The target is a HicA family addiction module toxin from Bacteria candidate phyla.

Target sequence: MKLPVLKPRTLIKVLNKLEFYEVRKTGSHVILANKTSKQIISVPVHENKDIKKGLLRSIIRQTGLTVKEFIEML

Starting binder sequence: SWRRDFSTAERGALEFVRRHEAASGEERDYGRRGAQAFLNNGQAILEDAAEEIQQQGGDGQVEDQIRERFARLAALRRRLQ

Modelled complex:
């Protein structure tokens, strides 16, 4: 399944649905944590720039979702 | 640039590695997990940069810079043990 092209805001919305919520900002990164799993994910936020494919793939993997499952949540 | 993006990830990773080293119990785990998040980002940034350079026919100087940064990530990962 092909990786989508999306902005950091859209990625963060999906992460919110997965119960990852912002706990901190550091420079141009938003740090999100899931209180149940204790997982932490860092999302770089760049004005109006798409998230690079490798970084998106890495973040999806960190959620435990397949790409298909991630796309279904968009 | 990928160098600026990597530096930001590296600084975040180092901050959390230091939290890990200075803590125990649950706060040590928080430091480890935060560091891993930034290290994963740094890894992905370097992999994307390496792929782009290969698509452009390679560049030995840039490839050396990427390799050196992979080594820096490995060093930070070792500090999380």
């Amino acid at each position: 399944m092909k990786l989508p092209v999306l902005k950091p805001r859209t990625l963060i919305k999906v992460l919110n649905k997965l119960e990852f919520y912002e706990v901190r900002k550091t420079g141009s990164h938003v740090i999100l944590a899931n209180k149940t799993s204790k997982q932490i994910i860092s999302v770089p936020v760049h004005e109006n720039k798409d998230i690079k494919k490798g970084l998106l793939r890495s973040i999806i993997r960190q959620t435990g979702l397949t790409v298909k499952e991630f796309i279904e949540m968009l | 640039s990928w160098r600026r993006d990597f530096s930001t990830a590296e600084r975040g990773a180092l901050e959390f590695v230091r939290r890990h080293e200075a803590a125990s119990g649950e706060e040590r785990d928080y430091g480890r997990r935060g560091a891993q998040a930034f290290l994963n980002n740094g890894q992905a940034i370097l992999e994307d940069a390496a792929e782009e350079i290969q698509q452009q026919g390679g560049d030995g100087q840039v490839e050396d810079q990427i390799r050196e940064r992979f080594a820096r990530l490995a060093a930070l990962r070792r500090r999380l043990q």

Every structure and binding effect described here is computed rather than measured.

## Mutant 1: E15Y

E15Y, in the binder's first helix, leaves predicted affinity about the same. The glutamate forms a salt bridge with target R24, whereas the tyrosine only grazes that arginine. Losing the charge pair costs little, which suggests that it contributes little to the interface. The starting design remains the best so far.

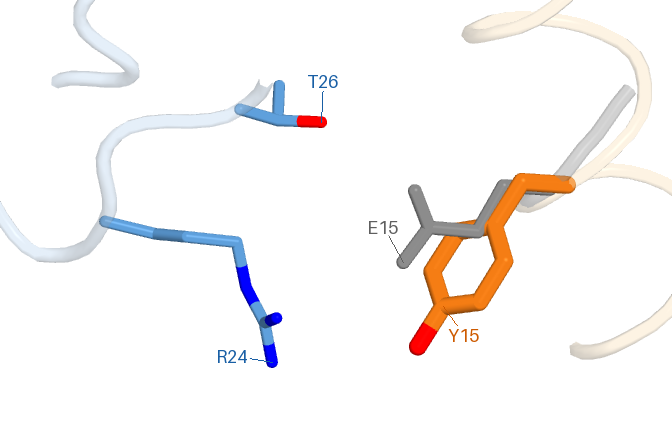
E15Y beside target R24 and T26, with the old side chain in gray, the new one in orange and target residues in blue. Here and below, any dashes link polar atoms that lie close in one sampled model; some don't hold up in repeat predictions, and the text doesn't count them.

## Mutant 2: E15W/A37L/N40L

E15W/A37L/N40L is expected to be a much weaker binder and is set aside. Beforehand, binder E15 pairs with target R24, while in the second helix A37 rests against target I40 and I41, and N40 against target Q62. The mutant cannot be placed reliably on the target. Leucine may be too large where alanine meets the target strand, but the three changes cannot be separated.

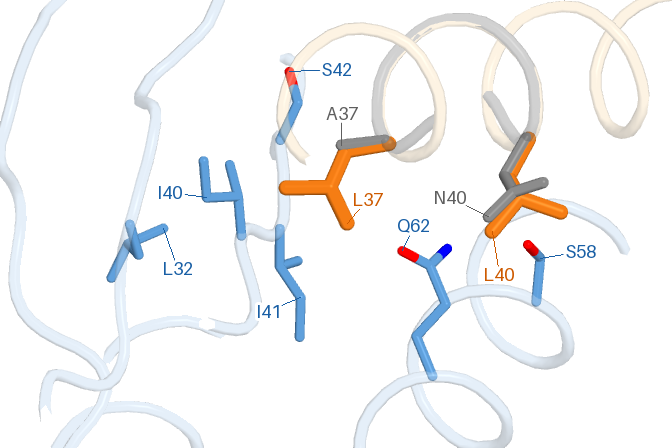
A37L and N40L laid onto the earlier design's pose, with target L32, I40, I41, S42, S58 and Q62.

## Mutant 3: A44M

With A44M, in the second helix, predicted affinity decreases sharply. The alanine lies against L55 in a target helix, and with methionine no dependable bound arrangement emerges. Both side chains are hydrophobic, so size is the likely problem: there may be room for a methyl group and little more. A44 stays.

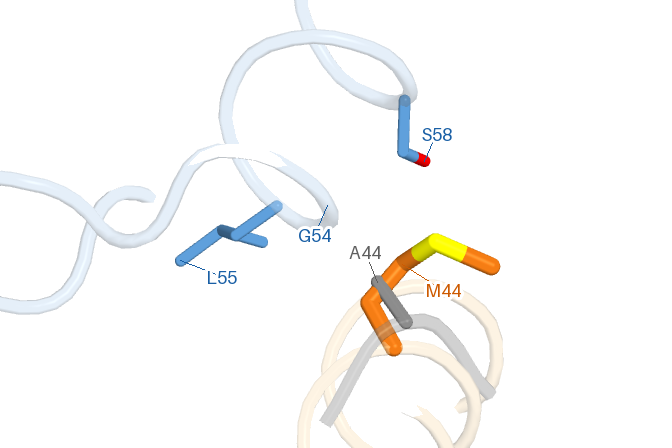
A44M with target G54, L55 and S58.

## Mutant 4: N41Q

N41Q, in the second helix, is predicted to weaken binding. The asparagine hydrogen-bonds to the backbone of target S42 and touches L55. Glutamine keeps both interactions and adds hydrogen bonds to target H29 and S42, while binder D48 gains one to the L55 backbone.

However, binder F16, R33 and F38 lose their packing against target I31, I40 and H29, respectively. The longer amide may shift the binder enough to outweigh its new bonds. N41 is retained.

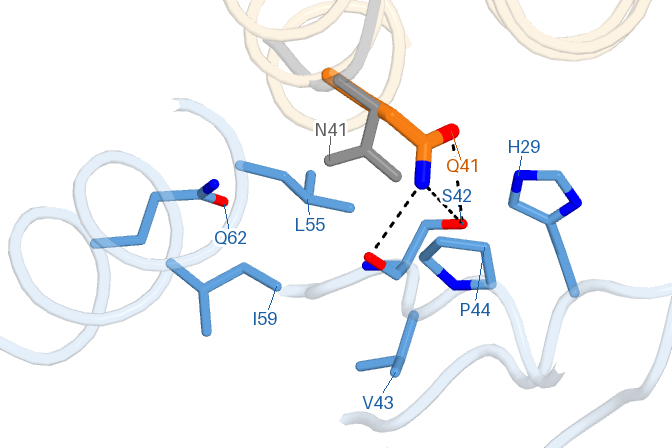
N41Q among target H29, S42, V43, P44, L55, I59 and Q62.

## Mutant 5: T8D

Predicted affinity increases with T8D, in the first helix. Threonine leans on target H29, whereas aspartate hydrogen-bonds to target S28, whose hydroxyl is a natural partner for a carboxylate. Binder F38 also gains contact with target T26, so the benefit may come from the new bond, a better seated ring or both. This mutant becomes the best design so far.

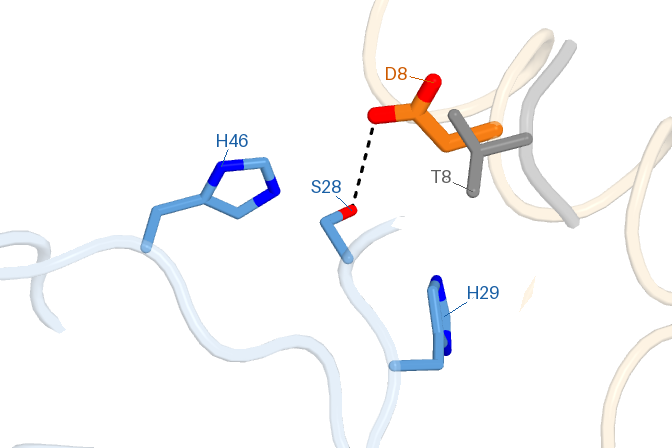
T8D with target S28, H29 and H46.

## Mutant 6: A37V/F38L/N41T

A37V/F38L/N41T, all in the second helix, is expected to hurt badly. The original residues meet the target's strands: A37 contacts I40 and I41, the F38 ring covers T26, H29, I31 and S42, and N41 bonds to the S42 backbone.

The mutant has no convincing docked position and is dropped. Loss of the ring, loss of the amide and the poor helix preference of valine and threonine are all plausible causes.

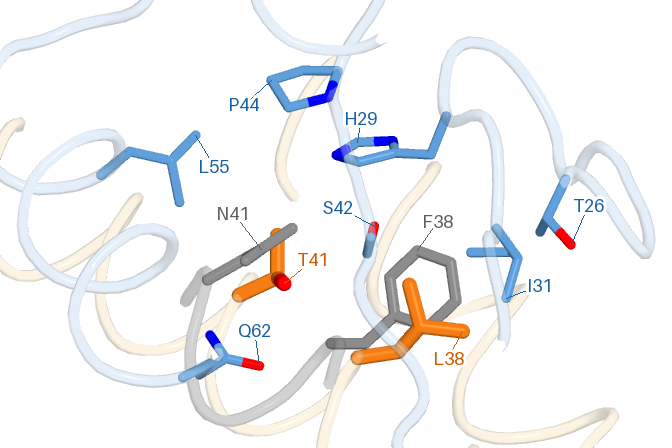
F38L and N41T with target T26, H29, I31, S42, P44, L55 and Q62.

## Mutant 7: G34I

G34I, in the second helix, is predicted to strengthen binding greatly. Glycine scarcely reaches target I40, while isoleucine nestles against both I31 and I40. It probably fills a gap over these hydrophobic strand residues, and replacing a flexible glycine may also steady the helix.

Other contacts adjust. Binder F16 moves from target I31 to R24, binder R33 gains a hydrogen bond to the target K38 backbone, and binder N40 gains one to target Q62. Binder E15 loses its salt bridge to R24 and its hydrogen bond to T26. G34I is carried forward with T8D.

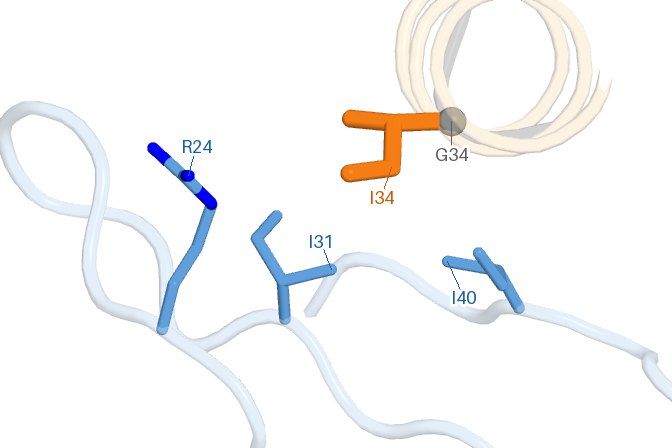
G34I with target R24, I31 and I40.

## Mutant 8: R33A

R33A, in the second helix, makes no appreciable difference to predicted affinity. Arginine bonds to the backbone of target K38 and lies along K38 and I40, while alanine keeps only the I40 contact. The K38 interactions therefore appear dispensable. The best design so far keeps R33.

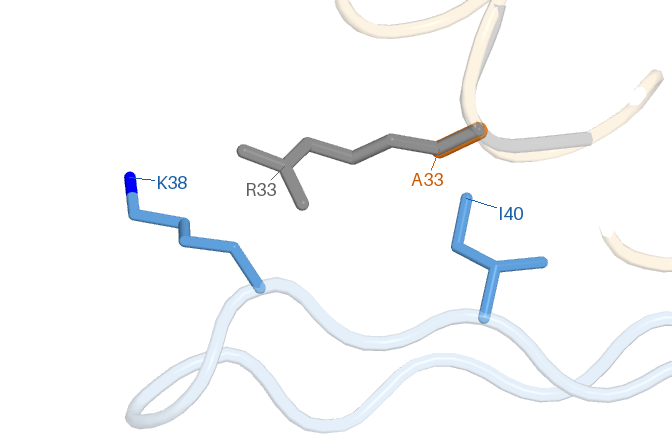
R33A with target K38 and I40.

## Mutant 9: G31Y/N40F/D48Q

The second-helix mutant G31Y/N40F/D48Q is expected to be a stronger binder. Y31 brushes target R24, where glycine has no lasting contact. F40 gives up the hydrogen bond to target Q62 but stays against that residue. Q48 preserves the bond to the target G54 backbone and adds packing there. Elsewhere, binder F16 gains target T26, while binder N41 loses a hydrogen bond to H29 and its packing against S42.

The larger side chains may bury more surface, though no single change can take the credit. All three join the best design so far.

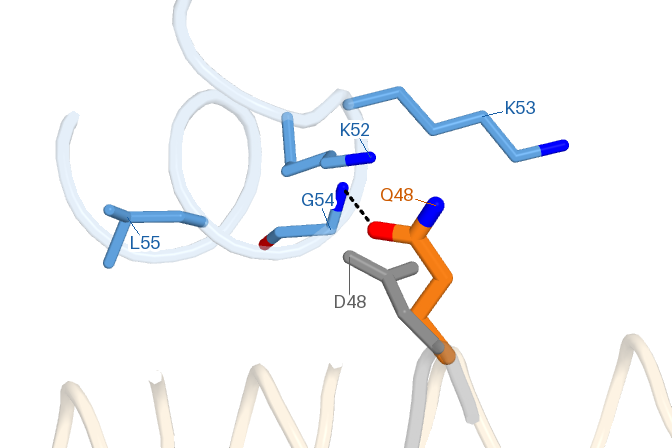
D48Q with target K52, K53, G54 and L55.

## Mutant 10: Y30F

Predicted affinity decreases with Y30F, in the second helix. Tyrosine sits against target I40; phenylalanine does too and also reaches V23, while binder A37 loses contact with target S42. The hydroxyl has no evident bonding partner on the target, so the contacts do not fully explain its value. Y30 is kept.

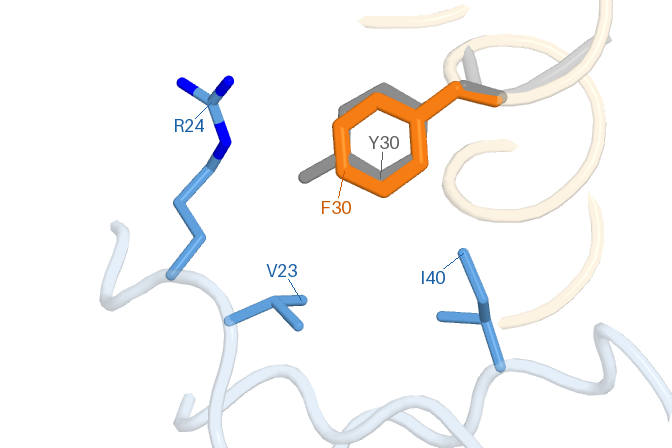
Y30F with target V23, R24 and I40.

## Mutant 11: E15T

E15T is expected neither to help nor to hurt. In the best design so far, this first-helix glutamate has already lost its salt bridge and only skims target T26. Threonine makes no persistent contact. As with E15Y, the position seems peripheral, and the change is not adopted.

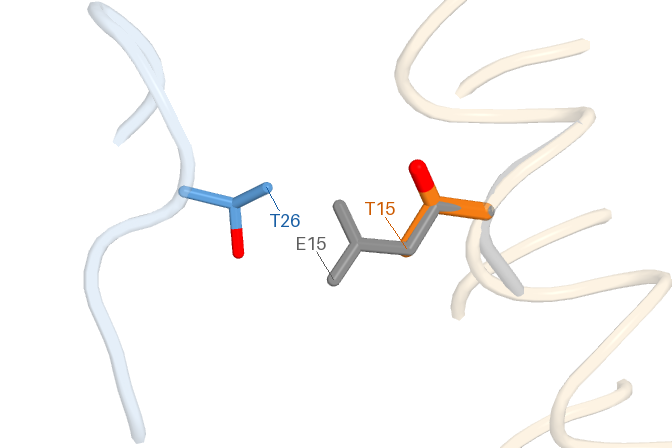
E15T with target T26.

## Mutant 12: D8R

D8R leaves predicted affinity essentially unchanged. By now the binder's aspartate no longer shows its bond to target S28 and makes only glancing contact with H29 and H46. Arginine reaches H46, in a target loop, lying against it and forming a hydrogen bond. The cost of ordering a long, flexible side chain may cancel that gain. D8 stays.

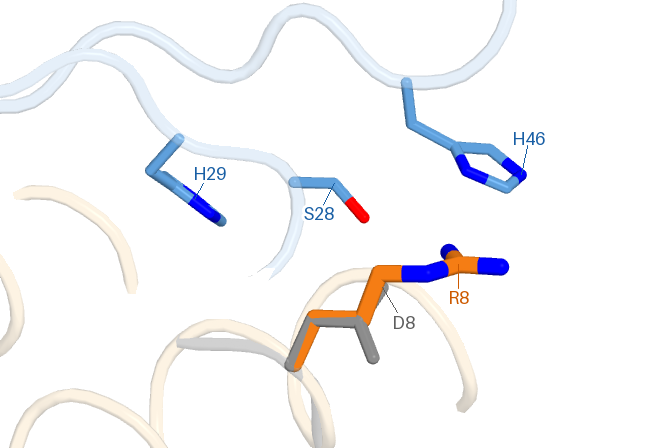
D8R with target S28, H29 and H46.

## Mutant 13: R33Y

R33Y is predicted to weaken binding severely. Tyrosine retains contact with target I40 but loses arginine's interactions with K38. Alanine loses these too without penalty, so the cause probably lies elsewhere. Here binder F16 and F38 also part from target T26, and binder A37 from target S42, suggesting that the bulky ring unseats its neighbours. The change is discarded.

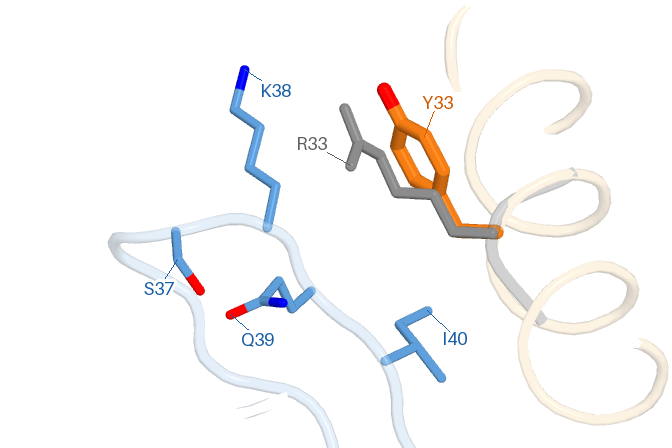
R33Y with target S37, K38, Q39 and I40.

## Mutant 14: D8H/R33V/F38H

For D8H/R33V/F38H, predicted affinity decreases steeply, and the best design so far stands. The changes replace a marginal contact at binder D8, the arginine that bonds to target K38, and the ring spanning target T26, H29, I31 and S42. No trustworthy complex results.

Since positions 8 and 33 each tolerate another substitution, the smaller, more polar histidine at 38 is a reasonable suspect. It is not tested alone, however, and R33Y shows that position 33 can matter.

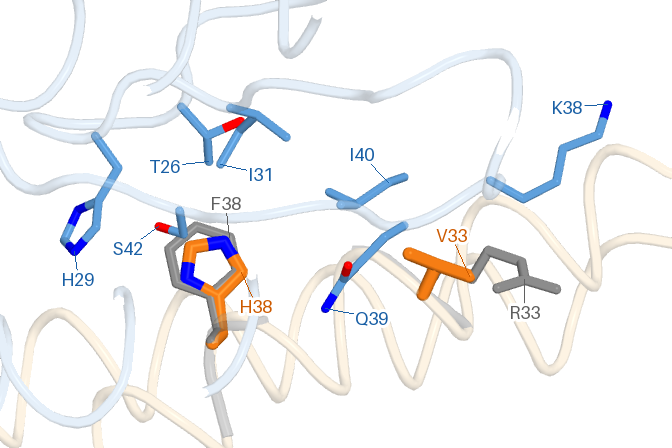
F38H and R33V laid onto the earlier design's pose, with target T26, H29, I31, K38, Q39, I40 and S42.

## Mutant 15: Y30Q/N41T/Q48W

Y30Q/N41T/Q48W is expected to be a far weaker binder. Q30 hardly reaches target I40, where tyrosine rests. T41 loses asparagine's hydrogen bonds to target S42 and only grazes H29, S42 and L55. W48 lies against target K52 and G54 but lacks glutamine's backbone bond. Binder A37 also loses target S42.

Lost hydrogen bonds and thinner packing along the second helix probably both contribute, in unknown shares. None of the changes is kept.

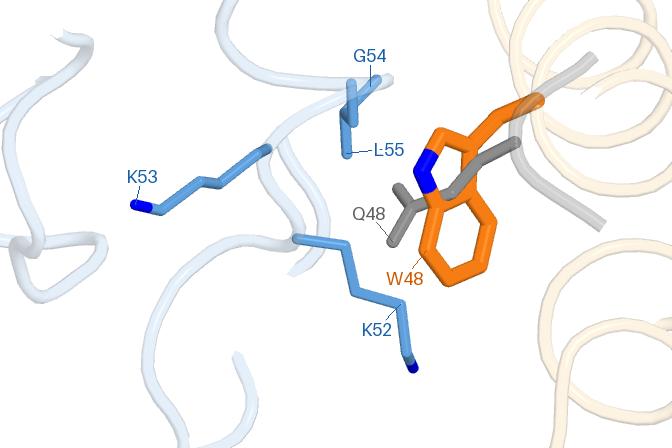
Q48W with target K52, K53, G54 and L55.

## Mutant 16: E51R

E51R, in the second helix, is expected to hurt greatly. The glutamate has no stable target contact, but arginine brings a positive charge close to target R57, and binder Q48 loses its bond to the target G54 backbone. Repulsion plausibly pushes this end of the helix away. E51 is retained.

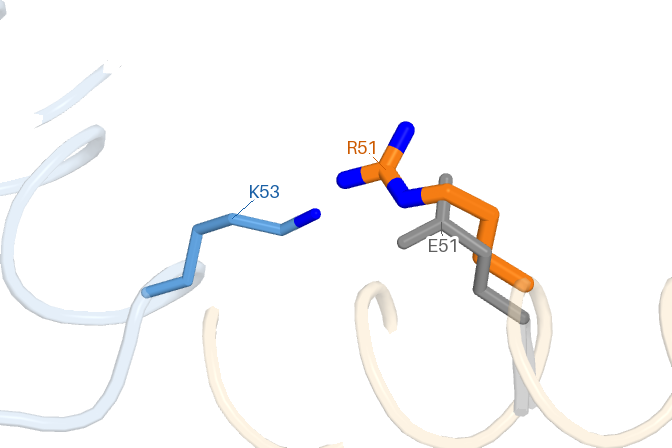
E51R with target K53.

## Mutant 17: F40Q/V62A/Q65E

F40Q/V62A/Q65E is predicted to weaken binding by a wide margin and is not carried forward. Binder position 40 trades ring contact with target Q62 for a hydrogen bond to target S58. Binder A37 loses its packing against target S42, and N41 its bond to that serine's side chain.

Binder positions 62 and 65, in the third helix, have no regular target contact before or after. That points toward F40Q, although effects on the binder's own fold or charge cannot be excluded.

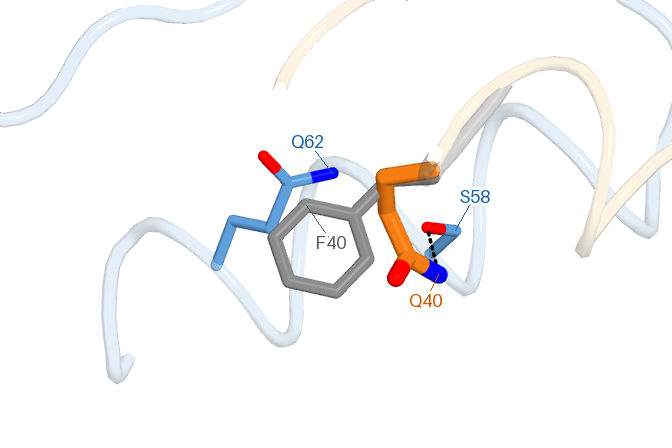
F40Q with target S58 and Q62.

## The best design and what the target favors

The best design overall is mutant 9, which carries T8D/G31Y/G34I/N40F/D48Q. It is expected to be a much stronger binder than the start, and its interface is modelled with confidence.

Final sequence: SWRRDFSDAERGALEFVRRHEAASGEERDYYRRIAQAFLFNGQAILEQAAEEIQQQGGDGQVEDQIRERFARLAALRRRLQ

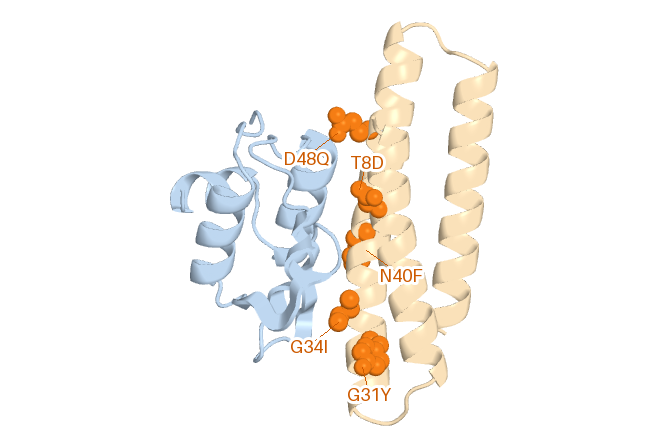
The final complex, with the target in pale blue, the binder in pale orange and side chains that differ from the start as orange spheres.

The predictions favor a binder whose second helix lays hydrophobic side chains across the target's strands. The clearest gain comes from isoleucine at binder position 34, over target I31 and I40. Nearby, tyrosine is preferred to phenylalanine at 30, and F16 in the first helix rests on target R24 and T26. A small A37 and an aromatic F38 seem worth preserving, though they are changed only in combinations.

Further along, the favored binder has asparagine at 41, bonded to target S42, where even glutamine is predicted to weaken binding. It also has a small alanine at 44, a ring at 40 against target Q62, and glutamine at 48 bonded to the target G54 backbone. The last two are supported only by combined changes. At the edge, aspartate is preferred to threonine at 8, arginine later does about as well as aspartate, and position 15 accepts tyrosine or threonine.

The predictions argue against methionine at 44, tyrosine at 33 (where arginine or alanine serves) and a positive charge at 51 near target R57. They also caution against adding hydrogen bonds at the expense of packing across the target's strands.